The target is a bacterial TerB family tellurite resistance protein, or possibly one domain of it.

Target sequence: MDEFTRRKLCRLIAGVVVVDDDLDPAEDAFINNLLKKFELGSEERDALFPIMDGDEAARELMTFPEAVRGEAFGILVEAAAADKKYATEERVFLERVAEVIGVPKAELDKMMEKALAG

Starting binder sequence: SLSFYEILEEMLREGRASEETVRRALEAVARRNGFSREDVERAMREEARDTLDIMEELVEAKRAGPSPAFLLASMYGLEEALVPMFRRIANQ

Predicted complex (target, then binder):
């Protein structure tokens, strides 16, 4: 994976999981502490981690090579499962992304079941 | 020369961070964002300890088996935090 694609992947994942609080509490606290130590205010924080909905995430994923798209989607599923709470908002988000990028709902359900068990 | 992400991935694979890790990471951020070698040297004098502390915390968090999303978000967050830090140093 080239550096440009790597950075886009990291930015996408960070934007989705930090804003939607999809990390477990200790992981989220680390990221917030990191930003605080470098004196990033709320305005700067918002610029770095914009709100990203399912349509926005799906559009960004469609710009990636197919293999990277699958990797990125798997990371989002694991993030939604990290606190072991598969909330309705996370389900609606992931189902929308899966629909756009062509992951069958049955496959998403299996991925989430596995992520929650692990 | 390695990118910022490659330097951090190497750090996480090796399981340790050092002052050299910090210097390499600061140099990578400076190259990408147009900061000078002088800015890097000032950042090393003024911010290396805090930067190293964060890197060491990330290494320890990696050992706890964190989510892949946490690692990616943390690397992105650190890179983006270093840019405003460099701007403060460059304006002094």

All structures and binding outcomes here are predictions from a model, and none has been measured experimentally.

Trial 1 makes the mutation L72M in helix 4 of the binder, where Leu72 rests against target Leu9, Cys10 and Ile13. The modelled interaction gets stronger, and the variant becomes the parent, the best design so far and the basis for further mutation. Met72 keeps those contacts and adds target Ile75, probably because its longer, flexible side chain reaches further across this hydrophobic patch.

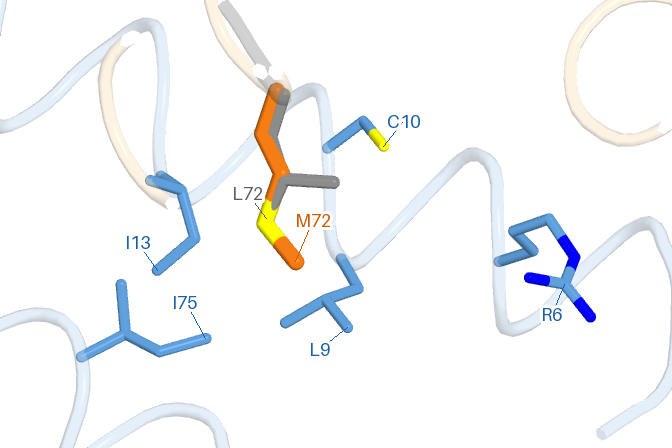
L72M beside target Leu9, Cys10, Ile13 and Ile75, with the old side chain gray, the new one orange and target residues blue, as in all close-ups. Only one of the repeated predictions is pictured each time, with dashes for its possible hydrogen bonds; some don't hold up in repeat predictions, and the text doesn't count them.

Trial 2 tests L78Y, replacing a helix 4 leucine that lies against target Phe38. The modelled interaction is much weaker, and the parent is kept. No reliable binding arrangement emerges, which suggests that the site cannot accommodate a larger, rigid ring with a polar tip.

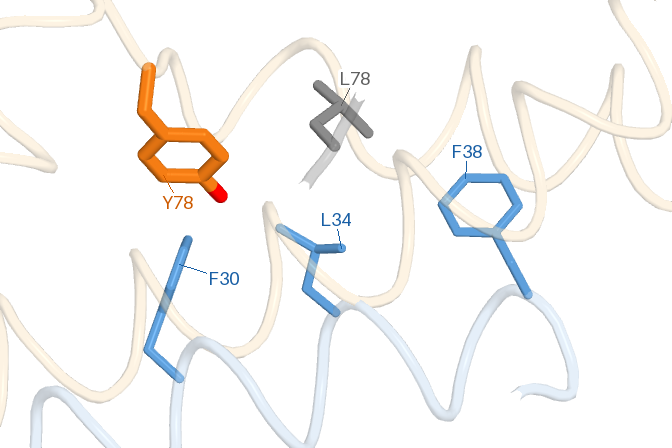
L78Y overlaid on the parent's pose, near target Phe30, Leu34 and Phe38.

Trial 3 combines P66R, S67H, P68S and A69L where a binder loop enters helix 4. Pro66 and Ser67 graze target Glu27, Pro68 touches target Ile75, and Ala69 touches target Val17. Together the mutations greatly weaken the modelled interaction and are dropped. Arg66 forms salt bridges with target Asp24 and Glu27, and Leu69 meets target Ile13, Val17 and Ala79, but His67 and Ser68 make no lasting contact. Losing the prolines may loosen the start of the helix enough to outweigh the gains.

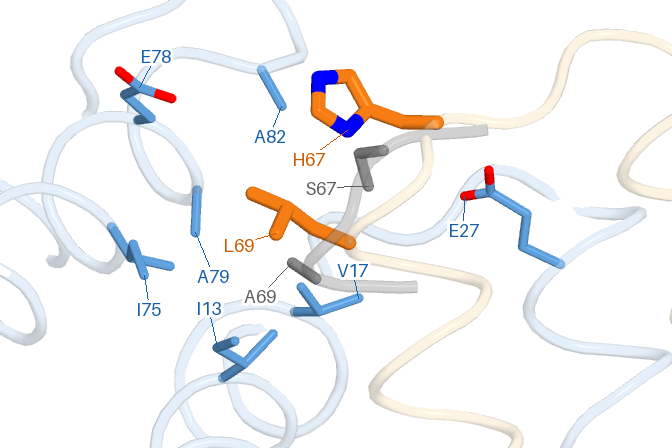
A69L and S67H near target Ile13, Val17, Glu27 and Ala79.

Trial 4 introduces Y5D, E9Q, F70N and P84N. In helix 1, Tyr5 lies on target Arg6, Arg7 and Cys10, and Glu9 pairs with target Arg6. In helix 4, Phe70 covers target Glu27 and Phe30, and Pro84 touches target Leu40. The modelled interaction gets far weaker, so the parent stands. The binder has no dependable placement, plausibly because it gives up both nonpolar surface and a salt bridge.

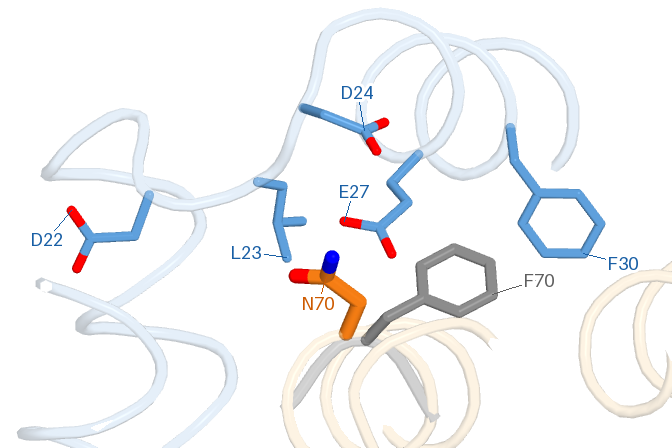
F70N overlaid on the parent's pose, near target Leu23, Glu27 and Phe30.

In trial 5, R88E reverses the charge of a helix 4 arginine that only brushes target Phe38 and Glu39. The result is a much weaker modelled interaction, and the mutation is discarded. The complex is no longer predicted with confidence. Repulsion from target Glu39 may contribute, although such slight contacts hardly explain so large an effect.

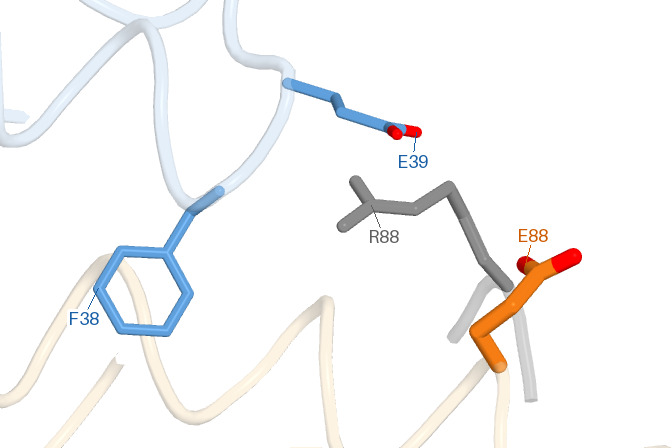
R88E beside target Phe38 and Glu39.

Trial 6 makes F70N alone, removing the ring that lies against target Glu27 and Phe30. The modelled interaction weakens sharply, leaving the parent in place. No clear binding position is found. A small polar amide is probably a poor substitute for an aromatic ring next to target Phe30, and this mutation could by itself account for trial 4.

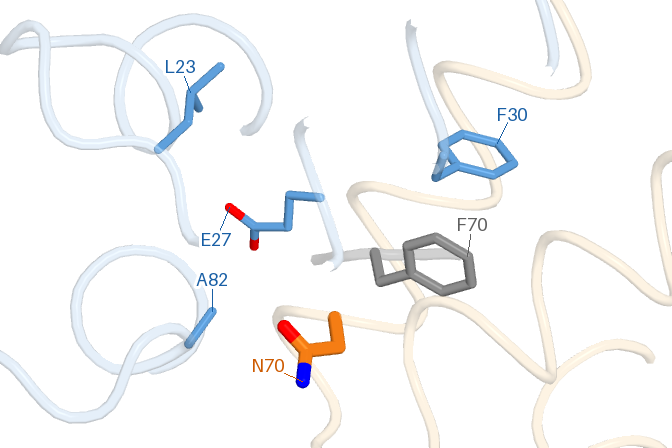
F70N near target Leu23, Glu27 and Phe30.

Trial 7 tests G77D in helix 4, where the glycine sits just within reach of target Leu34, Leu35 and Phe49. The variant has a far weaker modelled interaction and is set aside. Its placement is uncertain, most likely because aspartate pushes both bulk and charge into a tight hydrophobic space.

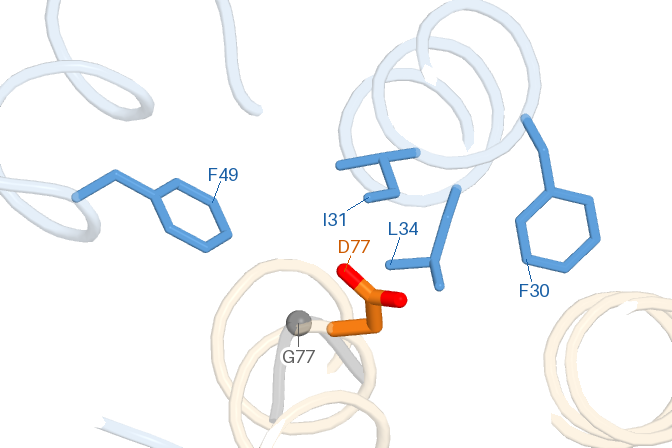
G77D overlaid on the parent's pose, near target Ile31, Leu34 and Phe49.

Trial 8 pairs Y76W with M85L, both in helix 4. Tyr76 contacts target Cys10, Arg11, Ala14 and Phe49 and hydrogen bonds to the backbone of target Leu48, while Met85 touches target Phe38. With both mutations the modelled interaction gets much weaker, and the parent is retained. There is no trustworthy complex to inspect, and this trial cannot separate the two effects.

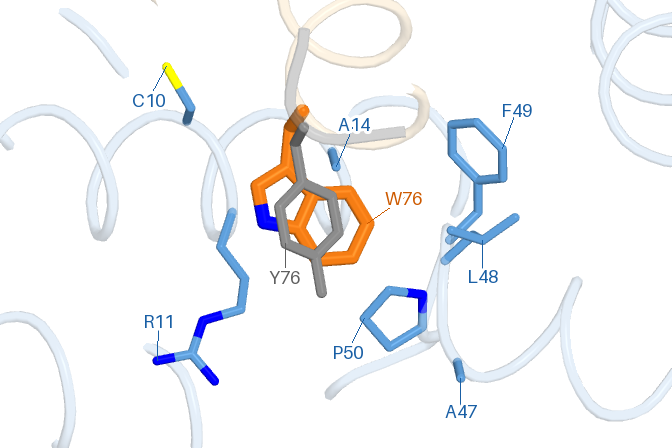
Y76W among target Cys10, Arg11, Ala14, Leu48 and Phe49.

Trial 9 pairs Y76W with P84F, replacing the same tyrosine and the helix 4 proline that touches target Leu40. This combination strengthens the modelled interaction and becomes the parent. Trp76 keeps the tyrosine's contacts, including the backbone hydrogen bond, and adds target Arg7. Phe84 extends from target Leu40 to Glu44 and Leu48. The larger rings probably bury more surface, and removing a proline may steady the helix, but neither mutation can be credited alone. Since tryptophan can fit here, the trial 8 result may stem from M85L or from the absence of Phe84.

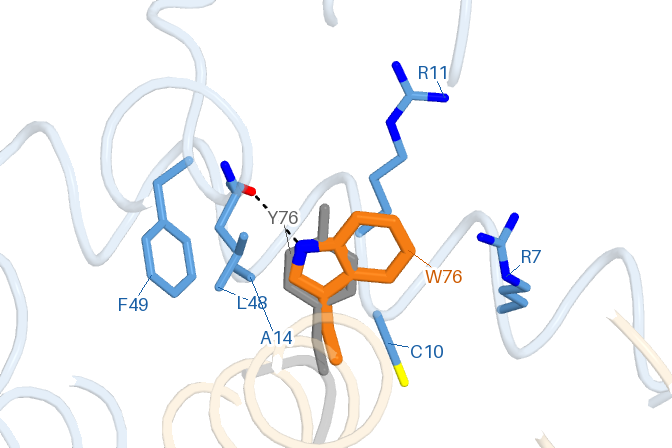
Y76W among target Arg7, Cys10, Arg11, Ala14, Leu48 and Phe49.

Trial 10 makes L58Y in helix 3, at a leucine that leans on target Phe30. A large drop in the strength of the modelled interaction follows, and Leu58 stays. Tyr58 still touches target Phe30, but binder Ala69, Met72 and Ser74 lose their contacts with target Val17, Ile75 and Phe30, respectively. Although new contacts form elsewhere, the bulkier ring seems to nudge helix 4 out of place.

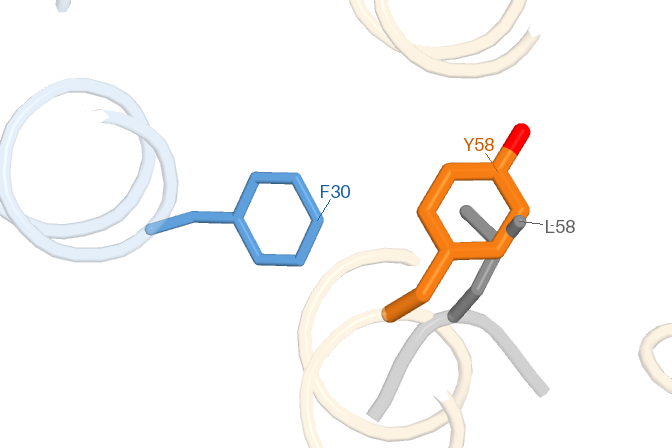
L58Y beside target Phe30.

Trial 11 combines P66F, at the loop proline skimming target Glu27, with F70H, at the ring on target Glu27 and Phe30. The modelled interaction becomes much weaker, and neither mutation is kept. Phe66 meets target Ala26 and Glu27, but His70 loses target Phe30. The contact of binder Ala69 with target Val17 and the salt bridge from binder Asp50 to target Lys37 also disappear. The smaller, more polar histidine ring may be unable to stand in for phenylalanine.

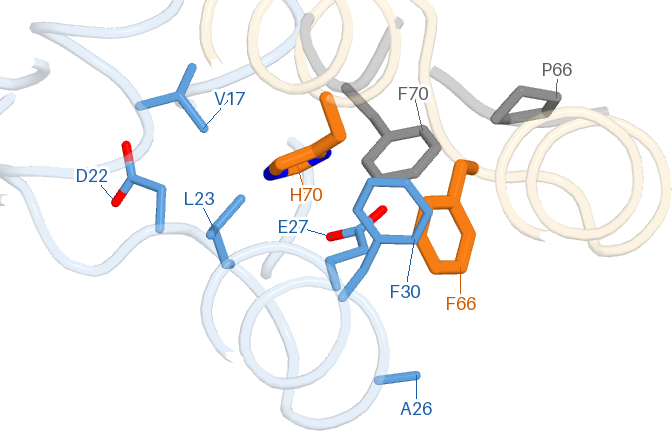
F70H and P66F near target Ala26, Glu27 and Phe30.

Trial 12 repeats F70N on the current parent, whose Phe70 still lies on target Glu27 and Phe30. The modelled interaction gets weaker, and the parent is unchanged. This time the binder can be placed: Asn70 touches target Glu27 and hydrogen bonds to target Asp24, and binder Ser74 hydrogen bonds to target Glu27. These polar gains apparently do not repay the lost contact with target Phe30, along with the same Ala69 and Asp50 losses as in trial 11.

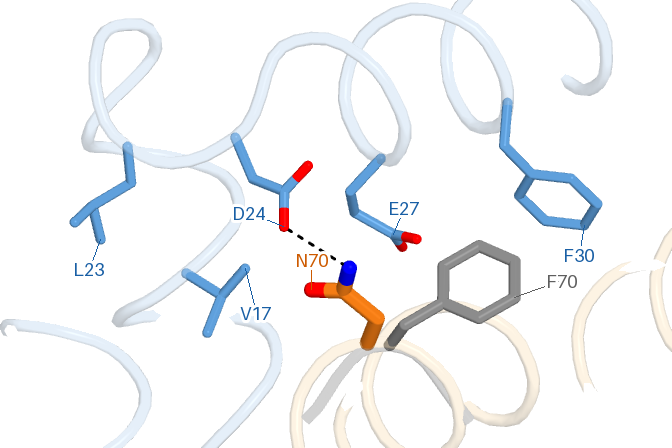
F70N near target Asp24, Glu27 and Phe30.

Trial 13 introduces E9M, L58V, F70T and R88S. Glu9 forms a salt bridge with target Arg6, Leu58 and Phe70 both touch target Phe30, and Arg88 now hydrogen bonds to the backbone of target Phe38. The set makes the modelled interaction far weaker and is not carried forward. No convincing pose remains, perhaps because polar anchors are removed while the side chains around target Phe30 shrink.

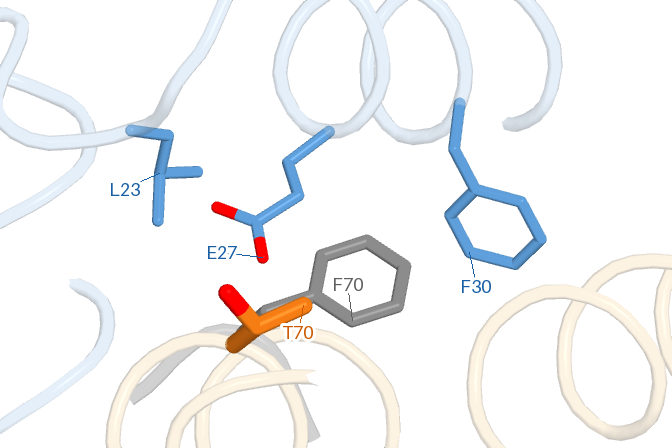
F70T overlaid on the parent's pose, near target Leu23, Glu27 and Phe30.

Trial 14 tests D50V, replacing the helix 3 aspartate that forms a salt bridge with target Lys37. The modelled interaction is essentially unchanged, so the parent stays. Val50 lies against target Lys37 and Phe38, and this nonpolar contact seems to be an even trade for the charge pair.

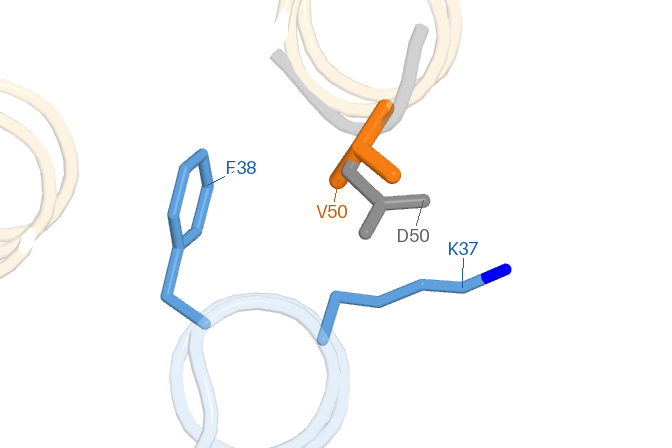
D50V beside target Lys37 and Phe38.

Trial 15 joins I54V in helix 3 with L82R in helix 4. Ile54 contacts target Phe30, Leu34 and Lys37, and Leu82 contacts target Phe38. The modelled interaction is greatly weakened, and both are rejected. The binder has no well-defined position. Valine may leave a gap and arginine brings charge to a hydrophobic site, so either could be responsible.

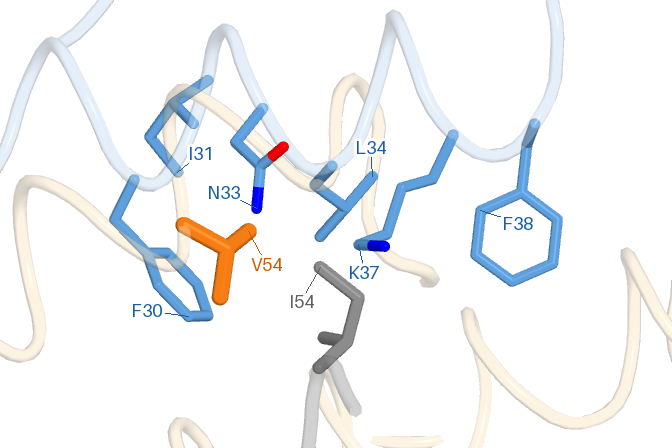
I54V overlaid on the parent's pose, near target Phe30, Leu34 and Lys37.

In trial 16, F70V puts a small hydrophobic residue in place of the ring on target Glu27 and Phe30. The modelled interaction gets much weaker, and Phe70 is retained. Val70 touches target Glu27 but not Phe30, and binder Ala69 loses target Val17. Hydrophobicity alone thus appears insufficient, as the position seems to need the reach of a large ring.

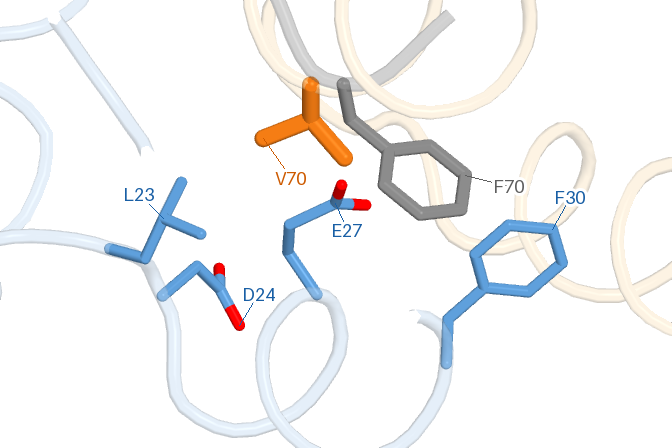
F70V near target Leu23, Glu27 and Phe30.

Trial 17 combines Y5K, A69E, M72A and R88M. Tyr5 lies on target Arg6, Arg7 and Cys10, Ala69 on target Val17, and Met72 on target Leu9, Cys10, Ile13 and Ile75, while Arg88 bonds to the target Phe38 backbone. A far weaker modelled interaction leaves the parent as it is. The pose is unreliable, and plausible causes include a lysine facing arginines, a glutamate against valine, and the loss of methionine packing and the backbone hydrogen bond.

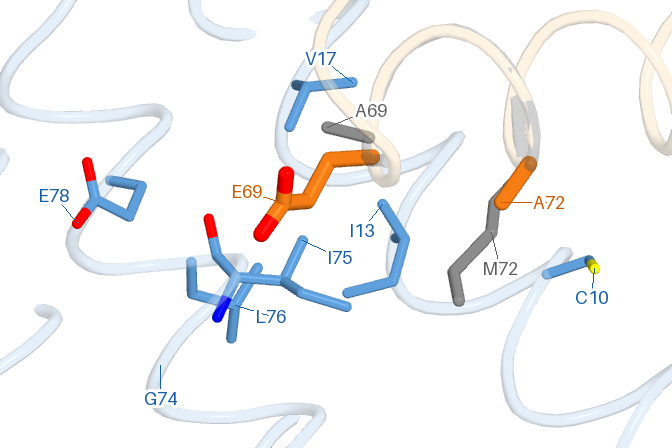
M72A and A69E overlaid on the parent's pose, near target Cys10, Ile13, Val17 and Ile75.

Trial 18 makes L8A, D50V, T51P and P66G. Leu8 in helix 1 has no consistent target contact, Asp50 pairs with target Lys37, Thr51 in helix 3 grazes target Phe38, and Pro66 grazes target Glu27. The modelled interaction gets stronger, and this variant becomes the parent. Val50, Pro51 and binder Ile54 all now rest on target Phe38, and binder Ser67 gains a backbone hydrogen bond to target Glu27. Ala8 and Gly66 add no contacts themselves. Fuller enclosure of target Phe38 and a more adaptable loop may both help. D50V alone made little difference, so the gain probably requires at least one of the other mutations.

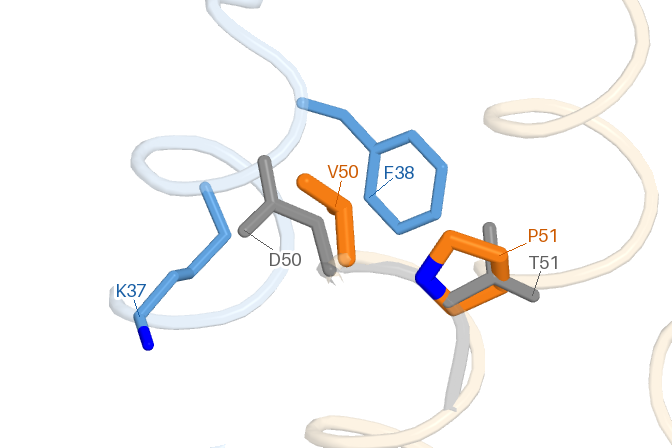
D50V and T51P beside target Lys37 and Phe38.

Trial 19 introduces V50I, A81M, M85F and R88H, all around target Phe38. Val50, Ala81 and Met85 touch that residue, Val50 also touches target Lys37, and Arg88 supplies the backbone hydrogen bond. Here the modelled interaction gets much weaker, and the parent is kept. No credible arrangement is predicted. The enlarged side chains may overcrowd the site, and histidine may be too short to make the bond.

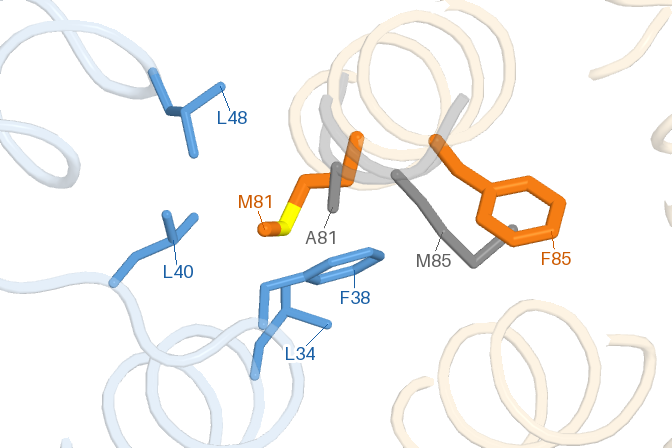
A81M and M85F near target Leu34, Phe38, Leu40 and Leu48.

The best design overall is that of trial 18, carrying L8A, D50V, T51P, P66G, L72M, Y76W and P84F. Its modelled interaction is much stronger than that of the starting binder, and its interface is predicted with confidence.

Final binder sequence: SLSFYEIAEEMLREGRASEETVRRALEAVARRNGFSREDVERAMREEARVPLDIMEELVEAKRAGGSPAFLMASMWGLEEALVFMFRRIANQ

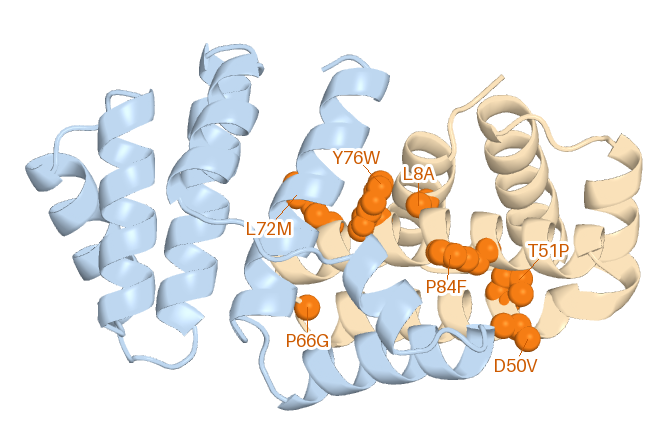
The final complex, with the target pale blue, the binder pale orange and side chains that differ from the start as orange spheres.

For this target, the predictions favor a closely fitted hydrophobic face built on binder helices 3 and 4. Target Phe30 is best met by a large nonpolar ring, Phe70, flanked by aliphatic Ile54 and Leu58. Target Phe38 suits a shell of small to medium nonpolar side chains, here Val50, Pro51, Ile54, Leu78, Ala81, Leu82 and Met85. Flexible Met72 spans the patch from target Leu9 to Ile75, and the large rings of Trp76 and Phe84 are favored as a pair near target Phe49 and Leu48. Around the edge, the best design keeps Tyr5 against target Arg6 and Arg7, glutamates at binder positions 9, 79 and 80 facing those arginines, and Arg88 at the target Phe38 backbone. The salt bridge from binder position 50 appears dispensable. The predictions disfavor smaller or more polar residues at binder position 70, tyrosine at 58 or 78, and acidic residues at 77 or 88, and they suggest that added polar contacts do not readily make up for lost hydrophobic fit.